Mutating a minibinder against an ImmA/IrrE family metallo-endopeptidase

The target was an ImmA/IrrE family metallo-endopeptidase from Actinomycetes.

Target sequence: MAAKIVDGVIFICASLTQAARRSALGHELEHIDRGSEHDIPDSWFRRKEEQAVDIIAARKLIELDDLVEALTWTRGLPDRECAWELWTDVHTLTVRIAHLTPDERRYLSNELERRQL

Starting binder sequence: FDERRSVRVVVVMPDGDENVFTVLVRRYLDRHGRVQWEFAVLRVDPPGNWPLSPAQLLDLRPRRRR

Predicted structure:
Amino acid sequence: MAAKIVDGVIFICASLTQAARRSALGHELEHIDRGSEHDIPDSWFRRKEEQAVDIIAARKLIELDDLVEALTWTRGLPDRECAWELWTDVHTLTVRIAHLTPDERRYLSNELERRQL
Amino acid sequence: FDERRSVRVVVVMPDGDENVFTVLVRRYLDRHGRVQWEFAVLRVDPPGNWPLSPAQLLDLRPRRRR
């Protein structure tokens, strides 16, 4: 695990890239905000909580307009370079895109079309 | 909105050494209506002669656009 919380303290591995450290910190801060920094014994509830944290953290870490700009830079490719431009890891970018609301998806599509991508 | 808090962040080095950062985390709505994250290192324990500054080790701000 790249990061964890023990007694309200966030532990982060120094071997992570800057983007991965930012993503990990955002994820752990969301656990603190949701009160879920402790182990959840039941695996189903634990997985659901991790999914919720992933979604909310990705939304906080990647603003919609910043996503538009990063995709413009990479010419529409949501790849590692796109994630790097957003200072996140690829997982966080993937989660953000997978959980765009219908309104967000419409806005993103319109902006990319306007920019001829 | 403007959310501010301090958290303690421990960065664990490959050799197992730990560096304790006291980090101010701020999340706020700027004048353009965009949400911004601000991370500021308030304190590092132990203080020392690091190859990179504490800010460089825990730099969490977005990269500037080209």

All structures, and all verdicts on how a mutation affected binding, came from computation rather than measurement.

The first round put histidine in place of Leu60, in the loop near the binder's C-terminus, and predicted affinity was far higher. The leucine had rested against the target's Arg21, Arg22 and Leu25, with a backbone hydrogen bond to Arg22. Histidine lay against target Trp87 instead, while binder Arg34 gained contact with target Glu63 and Asp65. A polar ring can sit well beside tryptophan, and it may have steered the loop into a more favorable arrangement. This variant became the parent, the design on which further mutations were made.

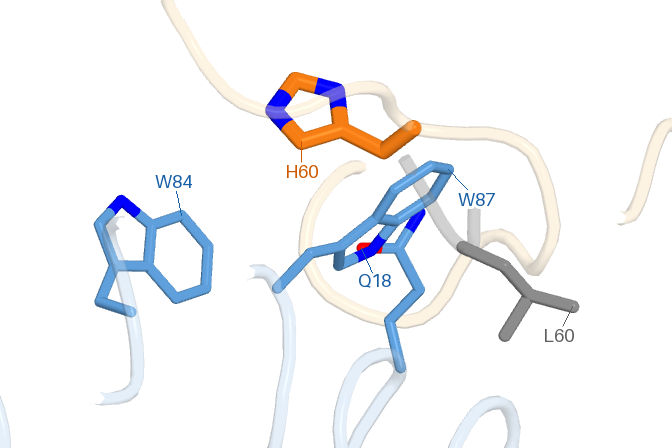
Histidine (orange) in place of Leu60 (gray), with target Gln18, Trp84 and Trp87 in blue and the old binder laid onto the new pose. Dashes in these pictures mark polar contacts in a single prediction; the text counts only contacts that most of the models share.

Round two tried serine in place of Pro62, in the same loop, and gave a far poorer predicted binder. Proline had only grazed target Trp87, but serine made no lasting contact, and the binder's neighboring Arg61 also left Trp87. Proline restricts the backbone, so its value probably lay in shaping the loop. The parent was kept.

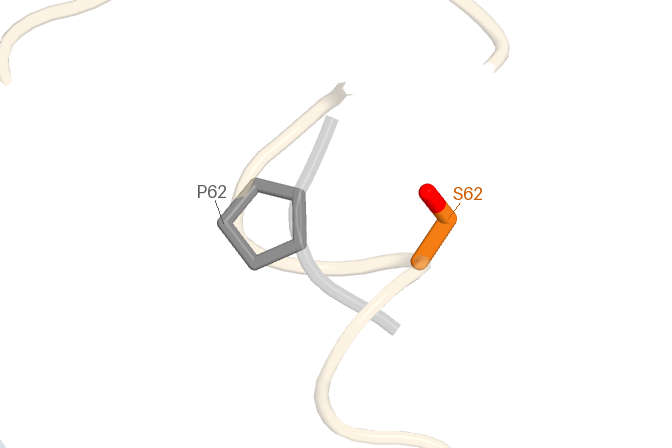
Serine in place of Pro62, with the old binder laid onto the new pose.

With phenylalanine in place of His60, the third round's design was much less likely to bind, by the model. The residue left target Trp87 and settled against Arg21, Arg22 and Leu25, as leucine had. That helical patch seemed able to attract a hydrophobic side chain at the expense of the wider interface, since binder Trp37 and Phe39 lost contact with target Gly26 and Arg22, respectively. Histidine stayed.

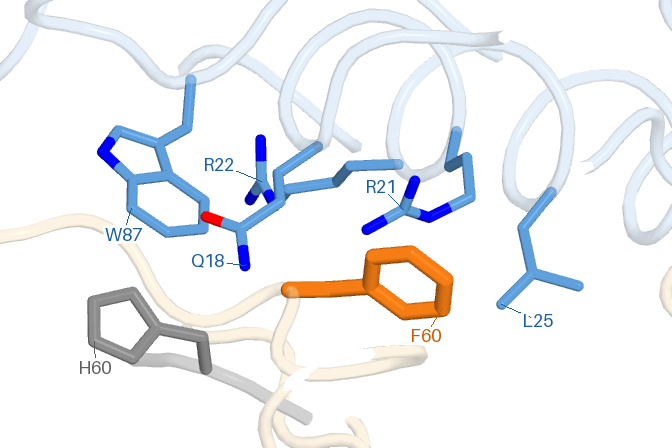
Phenylalanine in place of His60, binders superimposed, with target Gln18, Arg21, Arg22, Leu25 and Trp87.

In round four, methionine in place of Leu58, in the binder's helix, left predicted affinity about the same. Leucine had leaned on target Arg21 and Leu25, whereas the more flexible methionine brushed Ile12, Gln18, Leu25 and Trp87. Either hydrophobic side chain apparently served, and the mutation was not adopted.

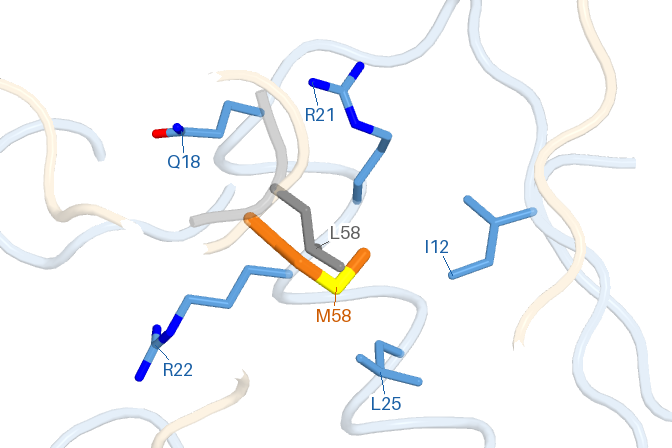
Methionine in place of Leu58, among target Ile12, Gln18, Arg21, Arg22 and Leu25.

Round five combined isoleucine in place of Leu57, in the helix, with leucine in place of His60. The pair was predicted to impair binding. Residue 57 went from light contact with target Gln18 and Arg21 to a backbone hydrogen bond with Arg21, and residue 60 moved from Trp87 to the target's Arg22, Leu25 and Leu29. The whole binder shifted, separating its Val9 from target Ile12 and its Val25 from target Leu29. Neither mutation could be blamed alone, and both were dropped.

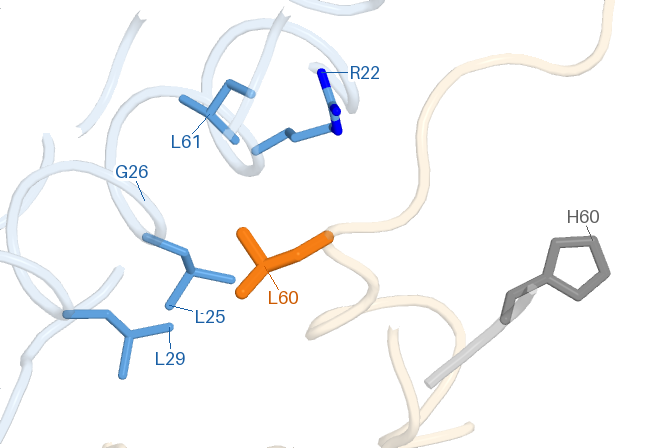
Leucine in place of His60, binders superimposed, with target Arg22, Leu25, Gly26, Leu29 and Leu61.

Arginine in place of Pro46, in the binder's third strand, made a better predicted binder in round six. Neither residue touched the target steadily. Elsewhere, binder Val9 gained contact with target Leu25, and binder Arg61 formed a salt bridge with target Asp66. The benefit was presumably indirect, perhaps arising from a backbone freed of proline's constraint. This design became the parent.

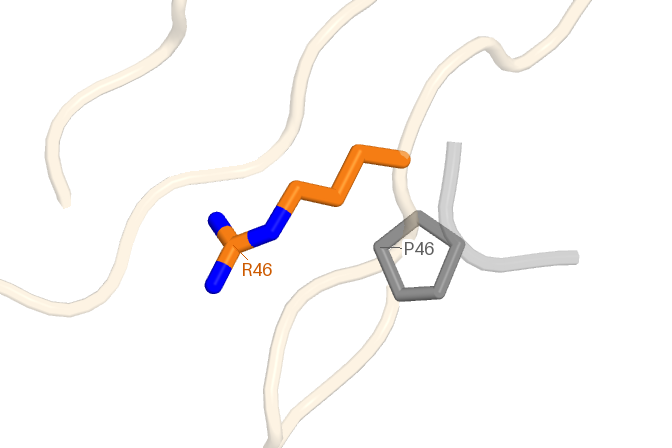
Arginine in place of Pro46, with the old binder laid onto the new pose.

Round seven placed methionine in place of Trp37, also in the third strand, with no appreciable change in predicted affinity. The tryptophan had spanned target Gly26, Leu29, Lys60 and Leu61. Methionine retained only Lys60 from that group, along with a backbone hydrogen bond to Arg22, and binder Phe39 lost contact with target Gly26 and Leu61. The large ring apparently contributed less than its contacts suggested. The parent was unchanged.

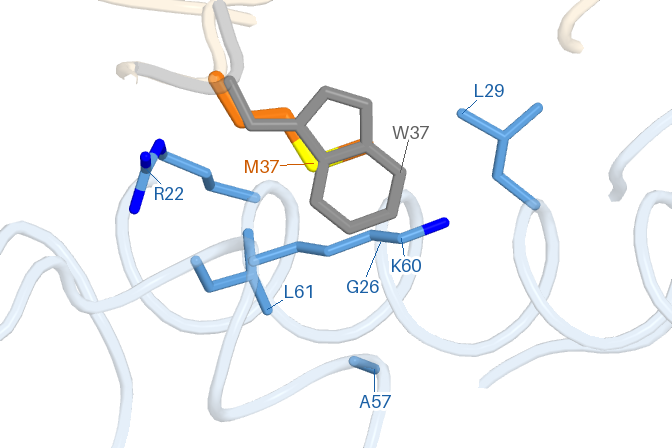
Methionine in place of Trp37, with target Arg22, Gly26, Leu29, Ala57, Lys60 and Leu61.

In round eight, glycine in place of Asp59, just after the binder's helix, was expected to enhance affinity. Aspartate had made a backbone hydrogen bond to target Gln18, while glycine only skimmed Gln18 and Trp87. Its neighbors gained backbone hydrogen bonds, however: binder Gln56 to target Gln18, and binder Leu58 to target Trp87. Glycine allows backbone angles that other residues disfavor, which may have eased the turn out of the helix. The mutation was carried forward.

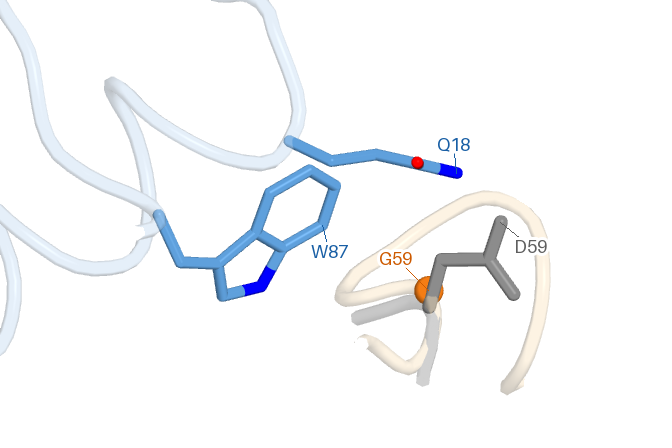
Glycine in place of Asp59, beside target Gln18 and Trp87.

Histidine in place of Gln56, in the helix, left the ninth round's design about as likely to bind, by the model. Both residues made backbone hydrogen bonds to target Gln18 and Arg21, which may explain why the side chain mattered little. Binder Trp50 gained contact with target Ala14 and Arg21, while binder Val9 lost target Leu25. Glutamine was retained.

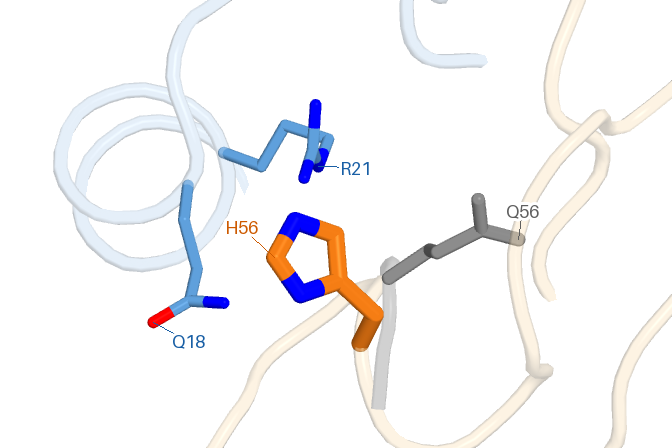
Histidine in place of Gln56, beside target Gln18 and Arg21.

Round ten introduced lysine in place of Arg8, in the binder's first strand, and predicted affinity was lower. Lysine preserved the positive charge, the contact with target Val9 and the backbone pairing with target Ile10, so the local contacts did not explain the result. Farther away, binder Val7 and Val9 parted from target Leu29 and Leu25, losses that may have outweighed new contacts from binder Arg31 and His32. Arginine stayed.

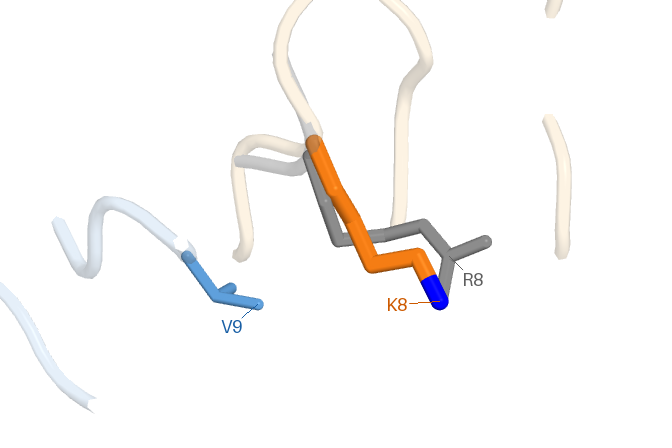
Lysine in place of Arg8, next to target Val9.

Glutamine in place of Arg61, in the C-terminal loop, was predicted to preserve binding in round eleven. In this parent the arginine lay against target Trp87, and glutamine did likewise. That contact apparently did not need a positive charge. The mutation was not taken up.

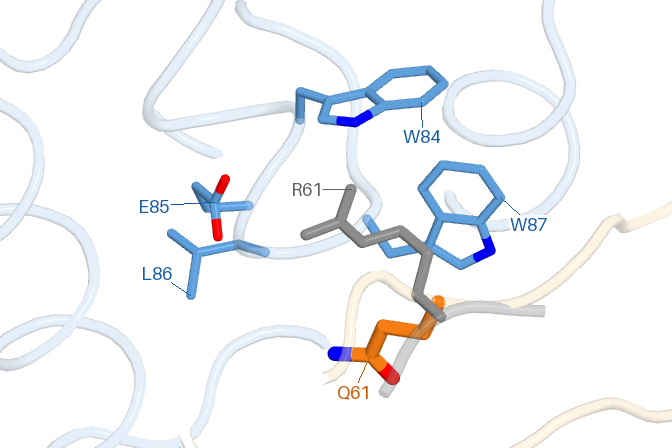
Glutamine in place of Arg61, with target Trp84, Glu85, Leu86 and Trp87.

Round twelve tested aspartate in place of Leu57 and produced a poorer predicted binder. Leucine had rested on target Arg21 and made a backbone hydrogen bond to it. Aspartate made only faint contact with Gln18 and Arg21, forming no salt bridge despite its opposite charge, and binder Leu58 lost its hydrogen bond to target Trp87. A short, charged side chain probably suited both the binder's helix and the nonpolar stem of Arg21 less well. The parent was kept.

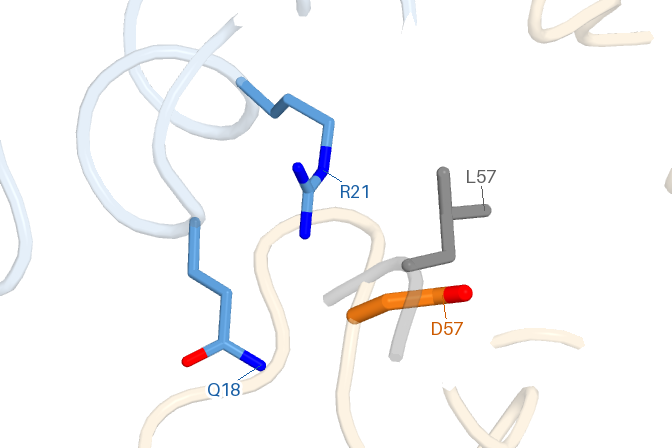
Aspartate in place of Leu57, beside target Gln18 and Arg21.

In round thirteen, glycine in place of Leu58 was expected to reduce affinity. The backbone hydrogen bond to target Trp87 gave way to glancing contact with Gln18 and Trp87. Binder Gln56 also lost its hydrogen bond to target Gln18, and binder Leu57 no longer rested on target Arg21. Since methionine had been tolerated here, a plausible reading was that glycine loosened the helix. Leucine remained.

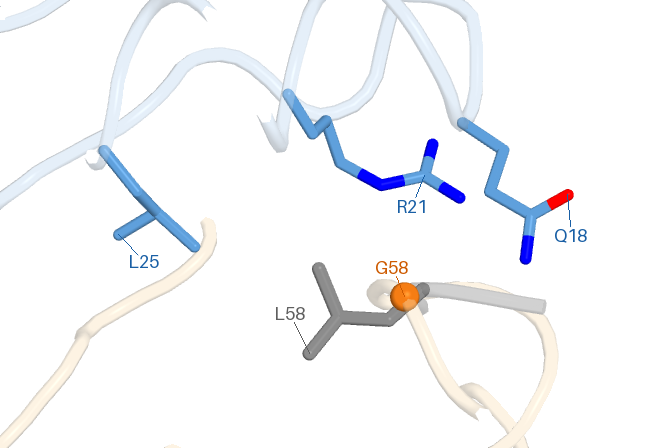
Glycine in place of Leu58, with target Gln18, Arg21 and Leu25.

Round fourteen put aspartate in place of Trp37, and predicted affinity was essentially unchanged. Aspartate gave up the contacts with target Gly26, Leu29 and Leu61, but stayed against Lys60 and paired with its backbone. Elsewhere, binder Arg27 gained a salt bridge with target Asp33, and binder Tyr28 a hydrogen bond to target Glu63. These polar contacts may have offset the lost hydrophobic surface. With no gain, the parent kept tryptophan.

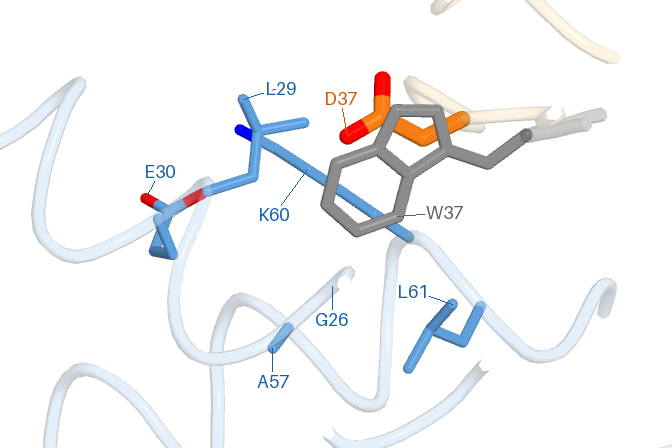
Aspartate in place of Trp37, with target Gly26, Leu29, Glu30, Ala57, Lys60 and Leu61.

Isoleucine in place of Val12, in the first strand, gave an equally good predicted binder in round fifteen. Backbone hydrogen bonds with target Ile12 and Ala14 persisted, and the larger side chain reached target Phe11. The added contact brought no evident benefit, and valine stayed.

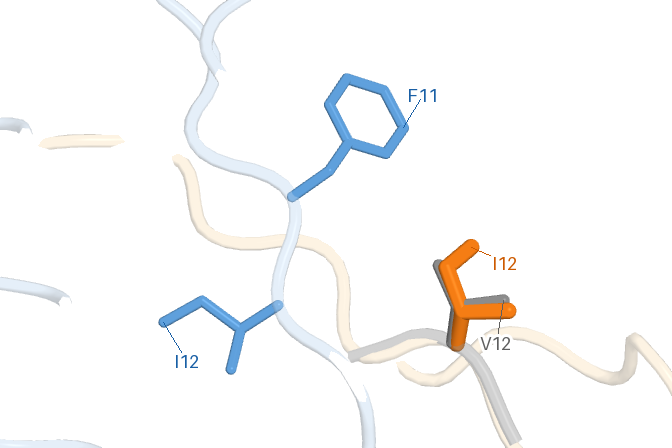
Isoleucine in place of Val12, beside target Phe11 and Ile12.

Round sixteen paired glutamate in place of Arg27, in the second strand, with leucine in place of His60. Together they were predicted to improve binding. Arginine had sat against the like-charged target Lys60; glutamate formed a salt bridge with it, although it also lay near the target's acidic Asp33. Where histidine had only brushed target Trp87 in this parent, leucine made a backbone hydrogen bond to it and did not return to the patch around Arg22 and Leu25. The charge reversal was a plausible source of the gain, and Gly59 may have changed how the loop accommodated leucine, but no variant separated these effects. Both mutations entered the parent.

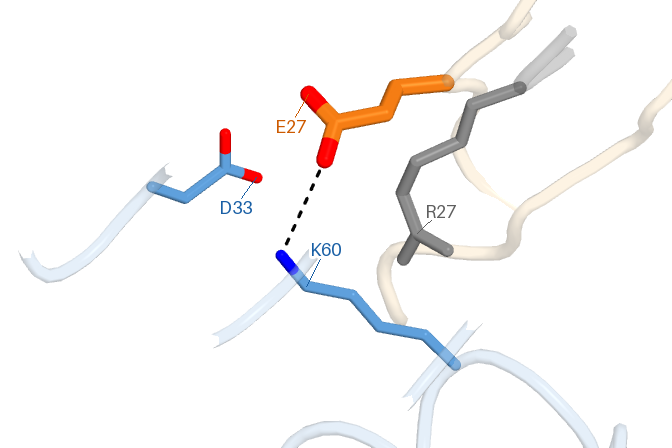
Glutamate in place of Arg27, with target Asp33 and Lys60.

In round seventeen, isoleucine in place of Gln36, in the third strand, had little effect on predicted affinity. Glutamine's hydrogen bonds to the backbone of target Arg59 and Glu63 disappeared, while contact with Lys60 and Glu63 remained. Such bonds may add little when water can satisfy the same groups. The parent was retained.

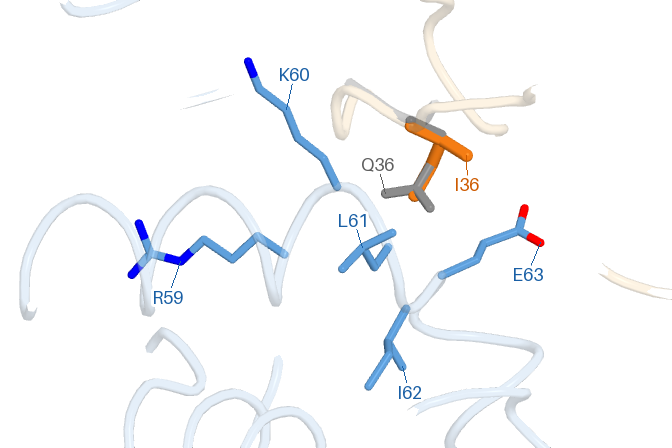
Isoleucine in place of Gln36, alongside target Arg59 through Glu63.

Asparagine in place of His32, in the loop between the second and third strands, was expected to leave affinity about level in round eighteen. Histidine had nestled against target Leu64, Asp65 and Tyr107, with a hydrogen bond to Asp65. The smaller asparagine only grazed Glu63 and Asp65, suggesting that the ring's contacts were dispensable. The mutation was not carried forward.

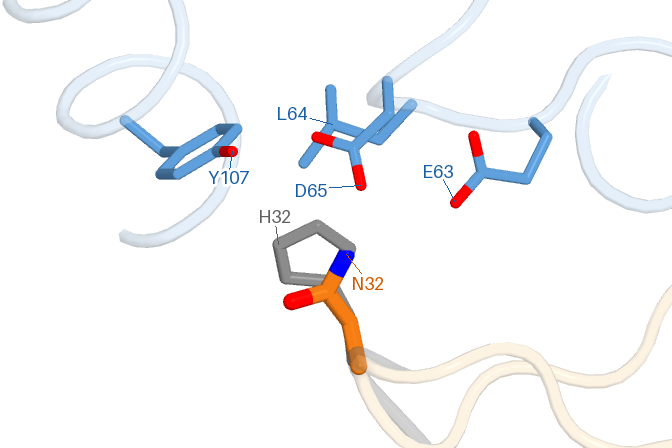
Asparagine in place of His32, with target Glu63, Leu64, Asp65 and Tyr107.

Round nineteen tried histidine in place of Val12, and the design was about as likely to bind as its parent, by the model. The backbone pairing with target Ile12 and Ala14 survived, as it had with isoleucine, so this position seemed to act mainly through its main chain. Valine was kept.

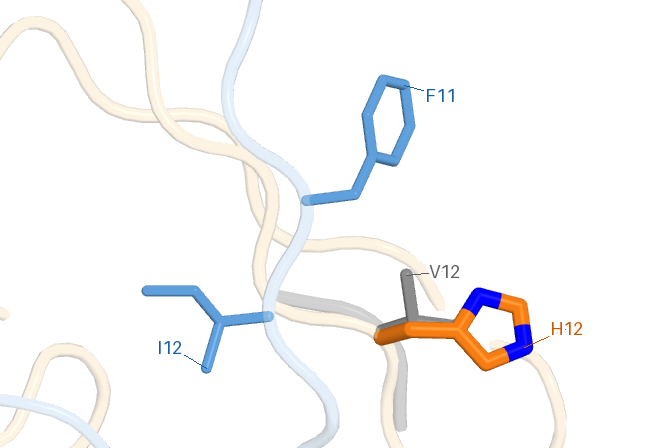
Histidine in place of Val12, beside target Phe11 and Ile12.

The best design overall came from round sixteen and was a far better predicted binder than the start. It carried glutamate in place of Arg27, arginine in place of Pro46 and glycine in place of Asp59, with position 60 back at its original leucine.

Final binder sequence: FDERRSVRVVVVMPDGDENVFTVLVREYLDRHGRVQWEFAVLRVDRPGNWPLSPAQLLGLRPRRRR

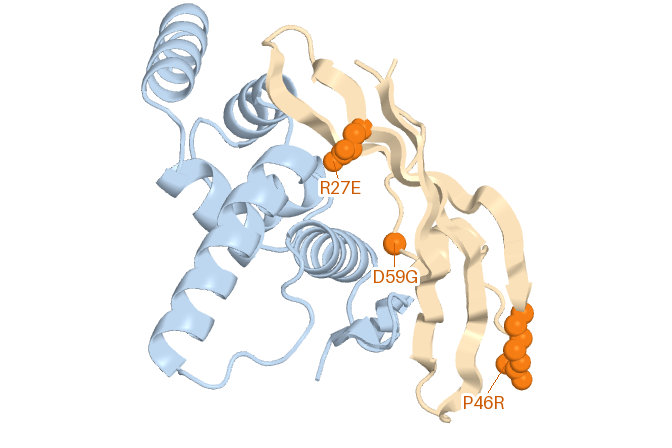
The final complex, with the target in pale blue, the binder in pale orange and side chains that differ from the start as orange spheres.

Taken together, the predictions favored a binder whose first strand paired, through the backbone of residues 8, 10 and 12, with target Ile10, Ile12 and Ala14. Position 12 accepted varied side chains, whereas position 8 did better with arginine than lysine. In the confidently modelled final interface, binder Val25, Trp37 and Phe39 together covered target Leu25, Leu29 and Leu61, although Trp37 was replaceable and the other two were never varied. An acidic residue at binder position 27, facing target Lys60, appeared favorable, with the caveat that it was tested only in a pair. Positions 32, 36, 56 and 61 each tolerated the substitution tried.

The largest predicted effects came from the binder's C-terminal loop. The model favored designs that held residue 60 near target Trp87, with histidine or, in the final background, leucine. It also favored hydrophobic, helix-forming residues at 57 and 58, glycine at 59, proline at 62 and, without any direct contact, arginine over proline at 46. The changes to avoid, by these predictions, were aspartate at 57, glycine at 58, serine at 62, and a hydrophobic residue at 60 in a setting that let it settle against target Arg22 and Leu25.